# Designing a minibinder against a Vibrio FMN reductase-like protein

A phenylalanine sits just past the end of a strand in which hydrophobic residues alternate with arginines. Together with a second strand and a nearby helix, it forms the site studied here on the NADPH-dependent FMN reductase-like domain-containing protein from Vibrio.

Target sequence: MSILGATTTTAKSALPKVRLRFYSDDIVISNLKNDIFMSSVVLFSSANKQGNTAQVVQALAQQVSLNIINLDELSITPYNYANQYPQDDFYPLVETLLSADNIIFASPIYWHCPTAQMKAFMDRMTELLDVSHLKPKARALANKRGFIISSSAQAEVCPIFESIFAKMYRYYDMSYQGNLHGDFSSGQANIDSNALLEFAQQLDAAKRPCNNATSITSI

Starting binder, 63 residues: QEAEIENKDAPYDVLDADYENGVVSQTIRSKKSGKTVEFMSPAKIDEDGDVVVKVKGIPKAFR

The two are predicted to dock like this:
Amino acid sequence: MSILGATTTTAKSALPKVRLRFYSDDIVISNLKNDIFMSSVVLFSSANKQGNTAQVVQALAQQVSLNIINLDELSITPYNYANQYPQDDFYPLVETLLSADNIIFASPIYWHCPTAQMKAFMDRMTELLDVSHLKPKARALANKRGFIISSSAQAEVCPIFESIFAKMYRYYDMSYQGNLHGDFSSGQANIDSNALLEFAQQLDAAKRPCNNATSITSI
Amino acid sequence: QEAEIENKDAPYDVLDADYENGVVSQTIRSKKSGKTVEFMSPAKIDEDGDVVVKVKGIPKAFR
């Protein structure tokens, strides 16, 4: 047993080791807890990768597993009316979103809005609605649950910021589930622990998000 | 940080792993597709002082 061997090995080493126990729906048949867990993708963008928004994501990650995509590391050509783009990271990113149950946009609030990089991605999603062969991908988003993570010097999320995402989610027939906001007005992270736990519980829900409302149209 | 996968048959390789504040950040690579993804997962320190993490909810497109 590797656990028993690891226990005897610790008598030889003082340094901690990271042990990974996978519960995935692909590889651990005898321990298939992963089949009832939602997969969550965080699209993250911030001027400071170790700043306030990253701290909110870190706090959430203490409760749930998150697939993190840093939009600032991707090449996404802004929307244009011709819908003609170089090969960039947009389509692979769309495929990642389509494979997830929960989609979370994580951004600081800059002038009521997300970062310029995140807005460029949001604008570019218009291509999925404009281009006939991409419209099925837009429709396939209809089964997804939408969330936001934000940070600012205010105690609560800016209503304009929240409405931008809620309306975008609704346009793709997604279900906006809620927000997790970090208040950094005191210079330190202030994240309501009850709000954090409730948000994490929504991400781990056993049921498919809004599937009954959109399942007729998503097929 | 040094990382071990307890299940040798896992469909992923761990390229990098770090522990900070109850969270393991790791970059994993699918053995099947070669795609990489960054995961952050809750972790705790066991009674032997080792950091233990359970990875959940891996996206289907990664597989």

All structures and outcomes here are computed predictions rather than measurements, so real binding may differ. Each variant is made from, and compared with, the parent sequence, meaning the best design so far. Swapped residues always belong to the binder.

## 1. E20L+E38T

Strand residues Glu20 and Glu38 make backbone hydrogen bonds with target Gln58 and Ile68, respectively. What does replacing both acids do?

Result: Predicted binding is greatly reduced, and the binder has no reliable placement. Backbone bonds need no particular side chain, so these contacts do not explain the loss.

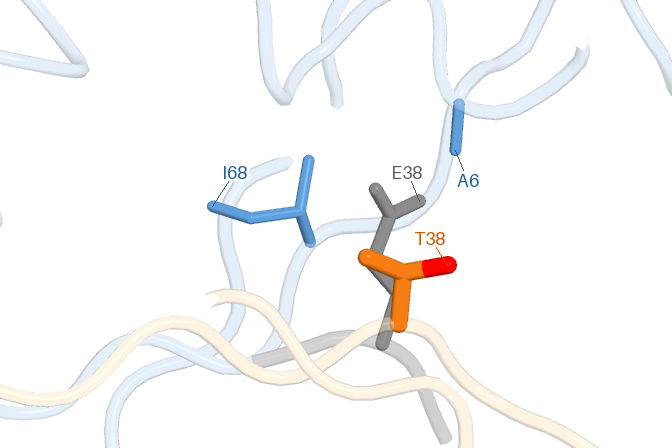
E38T near target Ala6 and Ile68, with the old side chain gray, the new one orange and target residues blue. Only one of the repeated predictions is pictured each time, with dashes for its possible hydrogen bonds; the discussion ignores those that don't recur across predictions.

## 2. I58L+K60M

Loop residue Ile58 grazes target Phe22 and Ser39, while Lys60 lies near the like-charged target Arg208. How do leucine and methionine compare?

Result: Predicted binding is essentially unchanged, and the parent sequence stays. The binder shifts and Met60 bonds to the backbone of target Ser99, but lost packing on target Val18 and Leu20 may offset this.

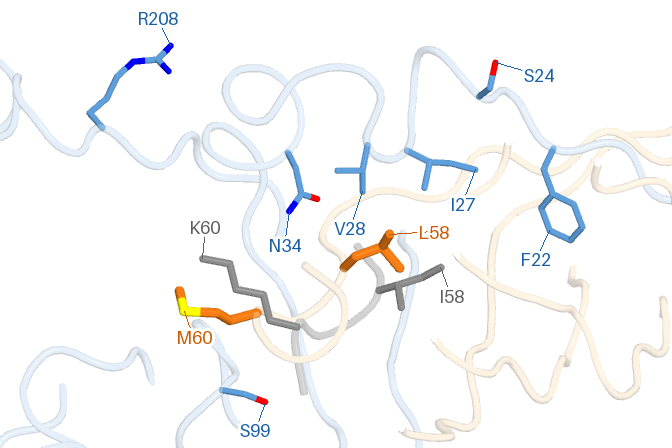
I58L+K60M with target Phe22, Ser99 and Arg208.

## 3. F39Q+K56Q

Phe39, on binder strand 4, rests against target Leu66 and Asn67, and loop residue Lys56 against target Phe37. What if both become glutamine?

Result: Predicted binding is greatly improved, making this the parent sequence. Gln39 and binder Gly57 now hydrogen-bond to target Asn67, while Gln56 still touches Phe37. An amide may suit the polar asparagine better than a ring does, though neither swap is tested alone.

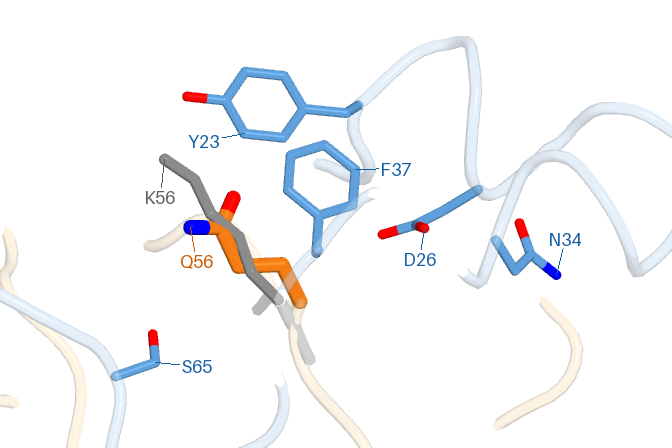
K56Q with target Tyr23 and Phe37.

## 4. Y12F+G57N

Tyr12 touches target Phe22, and Gly57 makes a backbone bond with target Asn67. What follows from removing a hydroxyl and adding a loop side chain?

Result: The pair is predicted to weaken binding. Both contacts survive, and Asn57 adds packing on target Phe37, Met38 and Ser39. The contacts show no clear cause; perhaps the loop needs glycine's flexibility.

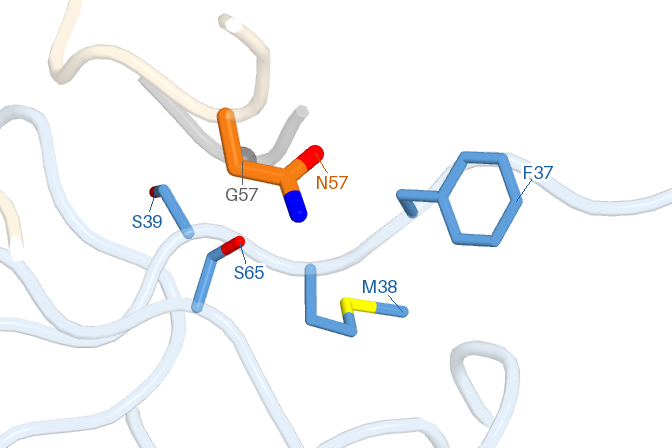
G57N beside target Phe37, Met38 and Ser39.

## 5. E4Q+Q26M+E38L

Glu4 forms a salt bridge with target Lys17, Gln26 skims target Leu20, and Glu38 pairs with the backbone of target Ile68. How do less polar replacements fare?

Result: Predicted binding is about the same, so the swaps are not kept. Met26 meets target Leu20, and Leu38 meets target Ile3 and Ile68, possibly balancing the lost salt bridge.

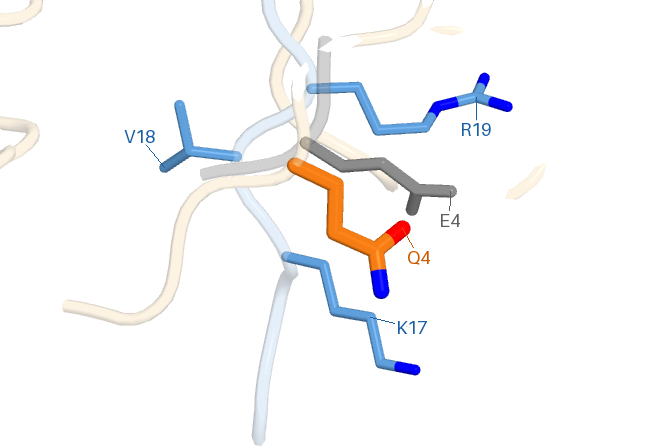
E4Q with target Lys17, Val18 and Arg19.

## 6. Q39M+V52D

Gln39 hydrogen-bonds to target Asn67, and Val52, on strand 6, leans on target Arg21. What do methionine and aspartate change?

Result: Predicted binding is reduced, despite a salt bridge from Asp52 to Arg21. Met39 lies against target Leu66 and Asn67, but the hydrogen bonds from binder positions 39 and 57 to Asn67 vanish, which may outweigh the new charge pair.

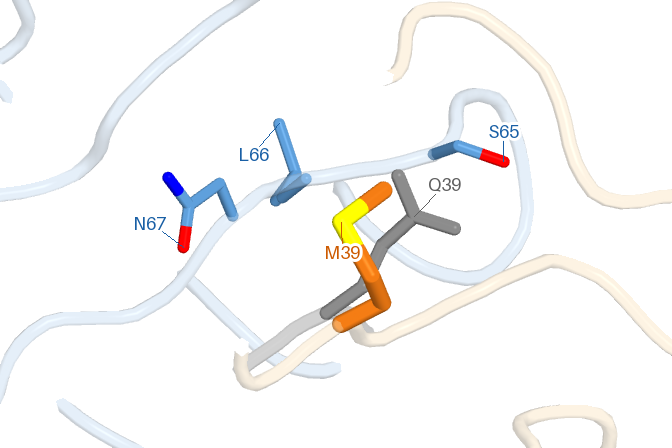
Q39M beside target Ser65, Leu66 and Asn67.

## 7. S41M+K60Q

Ser41 hydrogen-bonds to target Ser65, and Lys60 now forms a salt bridge with target Asp35. What happens when both are swapped?

Result: Predicted binding falls sharply. Met41 touches Ser65 and Gln60 reaches target Ser99, but the binder shifts, and its Glu2 and Glu4 lose backbone bonds to the target's Val18–Leu20 stretch. Methionine may be too large here.

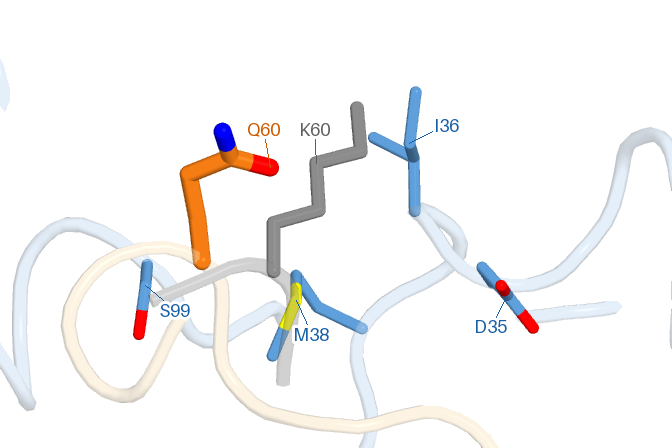
K60Q with target Asp35 and Ser99.

## 8. Q26F+S41A

Gln26, on strand 3, hardly reaches target Leu20, while Ser41 bonds to target Ser65. What do an aromatic ring and a methyl group do?

Result: This variant is predicted to strengthen binding and becomes the parent sequence. Phe26 settles against Leu20, Ala41 touches Ser65, and binder Asn7 gains a bond to the backbone of target Phe22. Better burial of the leucine is plausible, although either swap could contribute.

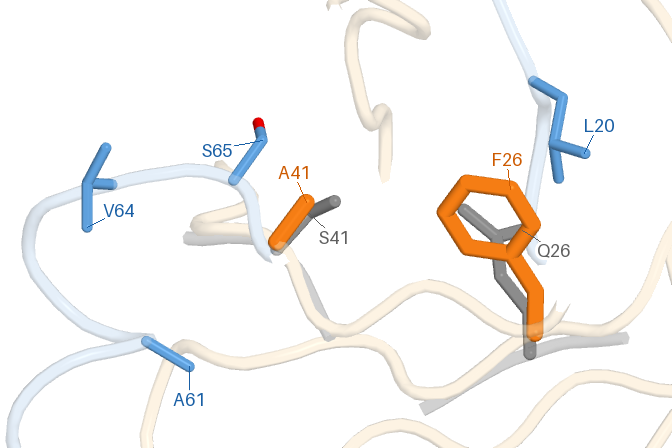
Q26F+S41A with target Leu20 and Ser65.

## 9. V55M+G57Y

Val55 touches target Leu20 and Phe22 and pairs with the Arg21 backbone. Gly57 makes backbone bonds with target Asn34, Ser39 and Asn67. How does this loop respond to larger residues?

Result: Predicted binding is greatly reduced, with no dependable binding arrangement. The loop probably lies too close to the target for the added bulk.

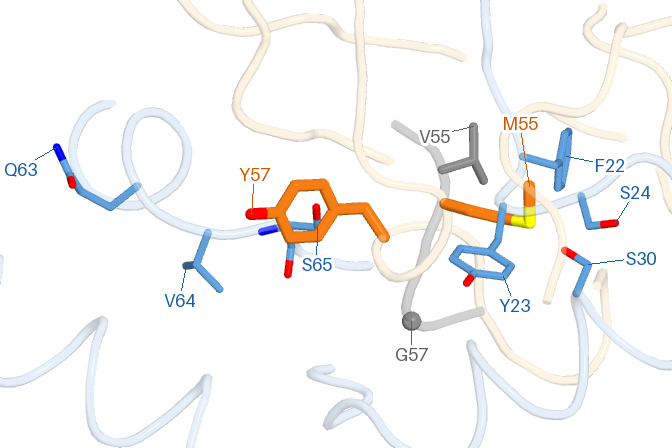
V55M+G57Y laid onto the parent's pose, near target Phe22, Tyr23 and Ser65.

## 10. M40Y+R63K

Met40 nestles among target Gln58, Ala61 and Ile68. Terminal Arg63 touches target Asn34 and forms a salt bridge with Asp35. What is expected from tyrosine and lysine?

Result: The swaps are predicted to weaken binding severely, leaving the binder's position uncertain. Lysine keeps the charge, so a rigid ring replacing flexible methionine is the likelier cause.

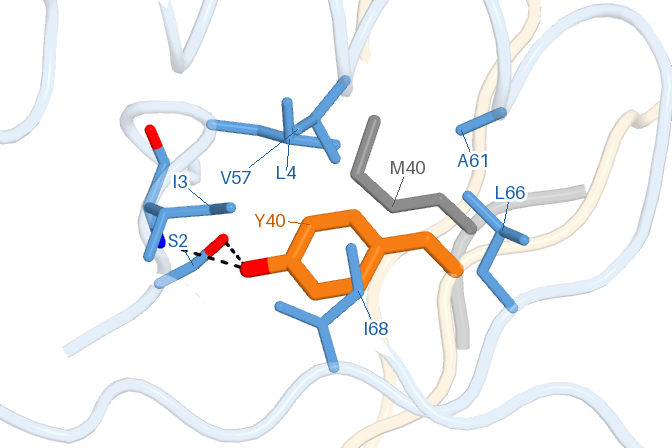
M40Y among target Ala61, Leu66 and Ile68.

## 11. N7Y+M40R

Loop residue Asn7 hydrogen-bonds to target Phe22 and Asp25, while Met40 sits between the target's helix and Ile68. How do tyrosine and arginine fare?

Result: Predicted binding drops steeply, and no trustworthy complex emerges. Burying a charge at position 40, losing the asparagine's bonds, or both could be responsible.

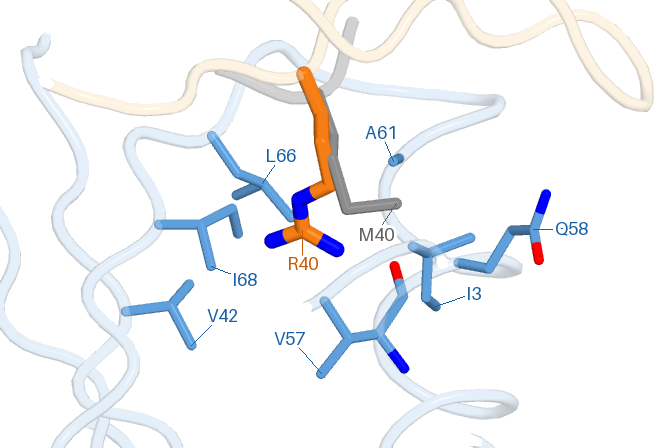
M40R laid onto the parent's pose, among target Gln58, Ala61 and Ile68.

## 12. V14S+E38W

Val14, on strand 2, contacts target Leu20, and Glu38 lies along target Ile68. What if the first becomes polar and the second aromatic?

Result: Predicted binding is much reduced, without a settled pose. Serine may leave Leu20 less covered, and tryptophan may crowd the paired strands.

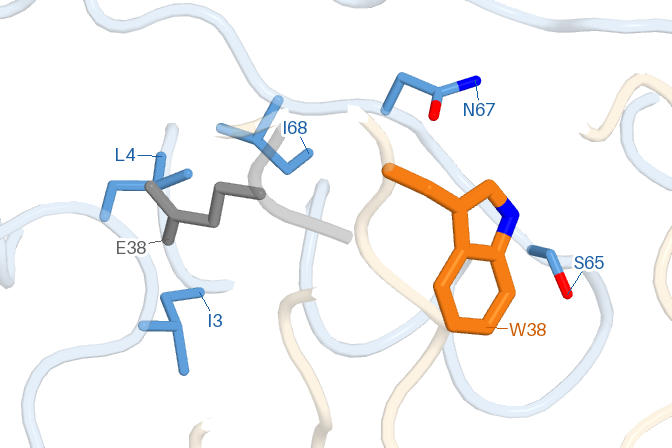
E38W laid onto the parent's pose, near target Ile3, Asn67 and Ile68.

## 13. V51P+F62L+R63Q

Val51 touches target Pro16 and Val18 and bonds to the backbones of Lys17 and Arg19. Phe62 contacts target Thr96, and Arg63 contacts target Asn34 and Asp35. What do these swaps do together?

Result: Predicted binding is improved, and this becomes the parent sequence. Pro51 keeps the packing and the Arg19 bond but, lacking an amide hydrogen, loses the Lys17 bond. Binder Asp50 now bonds to that backbone, and binder Glu4 gains a salt bridge with target Arg19. Leu62 stays on Thr96, while Gln63 has no stable partner. Proline may stiffen the strand usefully, but its effect is not isolated.

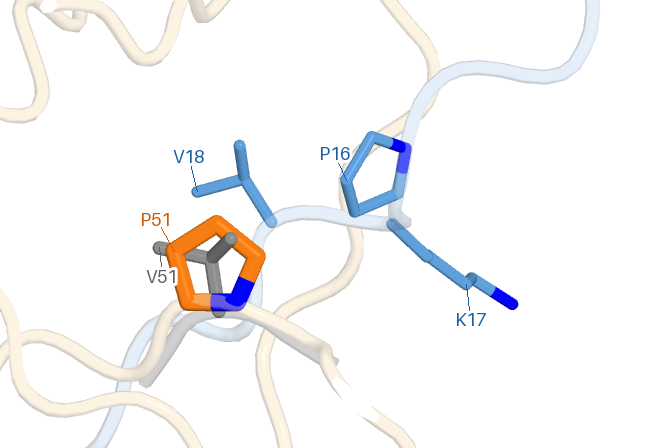
V51P beside target Pro16, Lys17 and Val18.

## 14. E4D+A41W

Glu4 forms salt bridges with target Lys17 and Arg19 and backbone bonds with Val18 and Leu20. Ala41 touches target Ser65. What do a shorter acid and a large ring do?

Result: They are predicted to weaken binding greatly, and the binder cannot be placed reliably. Aspartate suits strands less well, and tryptophan may overfill position 41, as suspected for methionine.

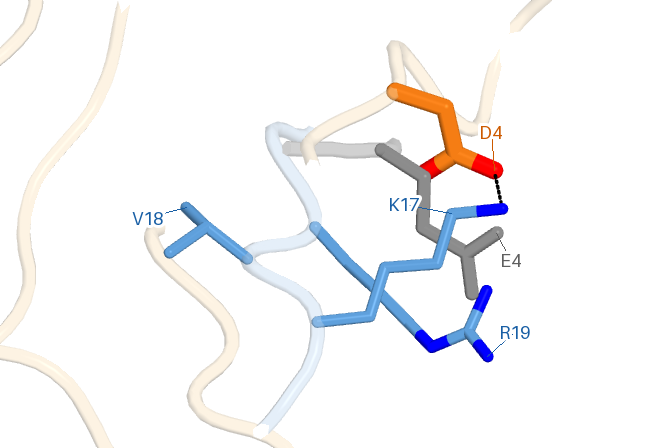
E4D with target Lys17, Val18 and Arg19.

## 15. A3L+V37G+D50N

Ala3 contacts target Val18, Val37 brushes target Asn67, and Asp50 bonds to target Lys17 and pairs its charge with Arg19. How do these strand swaps fare?

Result: Predicted binding is greatly reduced, with no convincing pose. Crowding by leucine, a strand loosened by glycine and the lost charge are all possible causes.

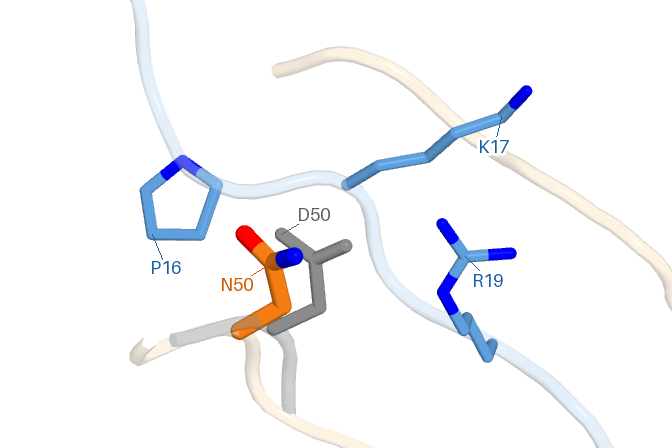
D50N laid onto the parent's pose, near target Pro16, Lys17 and Arg19.

## 16. D50E+P59Y

Asp50 engages target Lys17 and Arg19, while loop residue Pro59 rests on target Asn67, Thr96 and Ser99. What if both grow?

Result: Predicted binding falls substantially. Glu50 only grazes target Arg21, and Tyr59 target Asp26. Binder Glu2 now pairs with target Leu20, suggesting that the strands have slipped out of register.

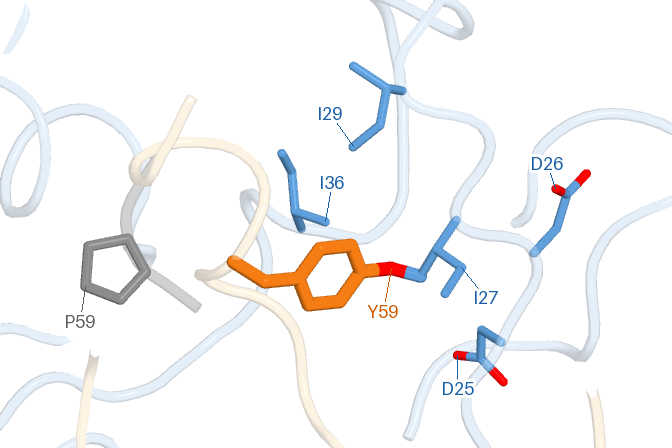
P59Y near target Asp25, Asp26 and Ile27, with the old binder laid onto the new pose.

## 17. I5V+A17V

Ile5, on strand 1, touches target Leu20 and Phe22, and Ala17, on strand 2, touches target Val18. What does valine at both positions do?

Result: Predicted binding is greatly reduced. Val17 reaches Leu20, but Val5 loses it, and binder Asn7 loses its bond to target Phe22. This hydrophobic cluster seems sensitive to small changes in shape.

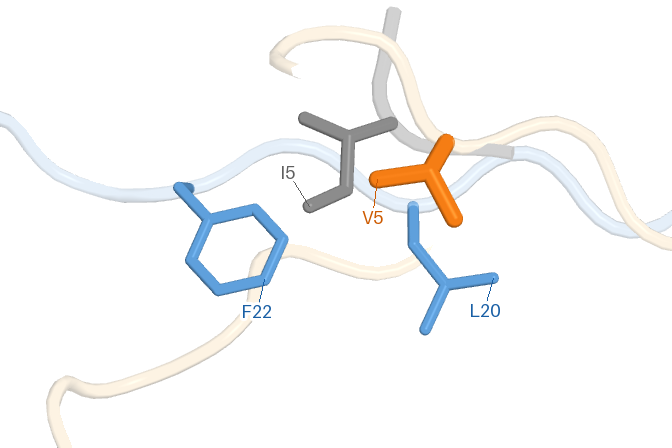
I5V beside target Leu20 and Phe22.

## 18. D46A+G57N

Asp46, on strand 5, forms a salt bridge with target Arg19, and Gly57 makes backbone bonds with target Ser39 and Asn67. What follows from alanine and asparagine?

Result: The pair is predicted to weaken binding greatly. Ala46 merely skims target Arg21, Asn57 keeps the Asn67 bond, and binder Glu2 slides from target Val18 to Leu20. The lost salt bridge may add to a cost of replacing glycine.

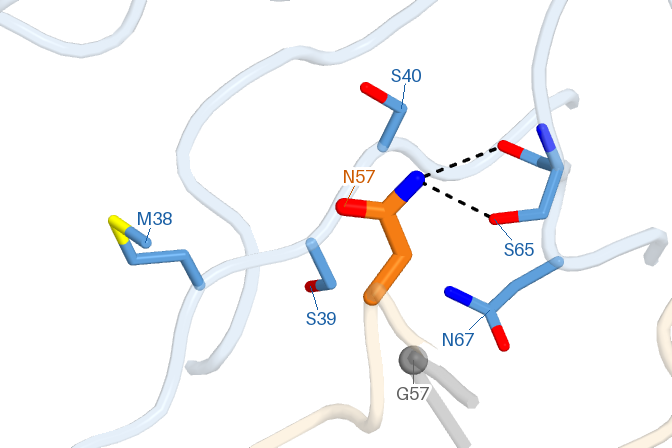
G57N with target Met38, Ser39 and Asn67.

## What this target wants

The best design is variant 13, which carries Q26F+F39Q+S41A+V51P+K56Q+F62L+R63Q. Its predicted binding is greatly improved over the start, and its interface is modelled with confidence.

Final sequence: QEAEIENKDAPYDVLDADYENGVVSFTIRSKKSGKTVEQMAPAKIDEDGDPVVKVQGIPKALQ

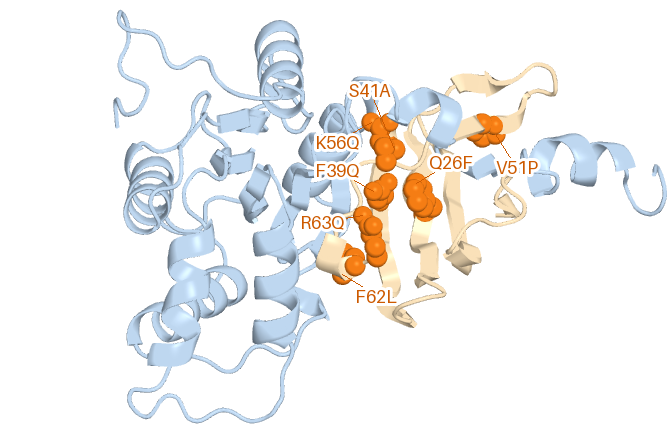
The final complex, with the target pale blue, the binder pale orange and side chains that differ from the start as orange spheres.

The predictions favor backbone pairing along two target stretches: binder residues 2–6 and 51–55 with target Val18–Arg21, and binder residues 38–40 with target Leu66–Ile68. Hydrophobic binder residues Ile5, Val14, Phe26 and Val55 cover the target's Leu20 and Phe22 patch, and binder Pro51 fits against target Pro16 and Val18. Acids at binder positions 2, 4, 6, 46 and 50 meet target Lys17, Arg19 and Arg21.

On binder strand 4, the favored pattern is an amide at 39 facing target Asn67, a flexible hydrophobic methionine at 40, and a small residue at 41.

The predictions disfavor variants that put a ring or charge at binder position 40, add bulk at 41, replace Gly57, shorten Ile5, or alter Asp46 or Asp50. Because swaps always came in combination, these single-position preferences remain inferences.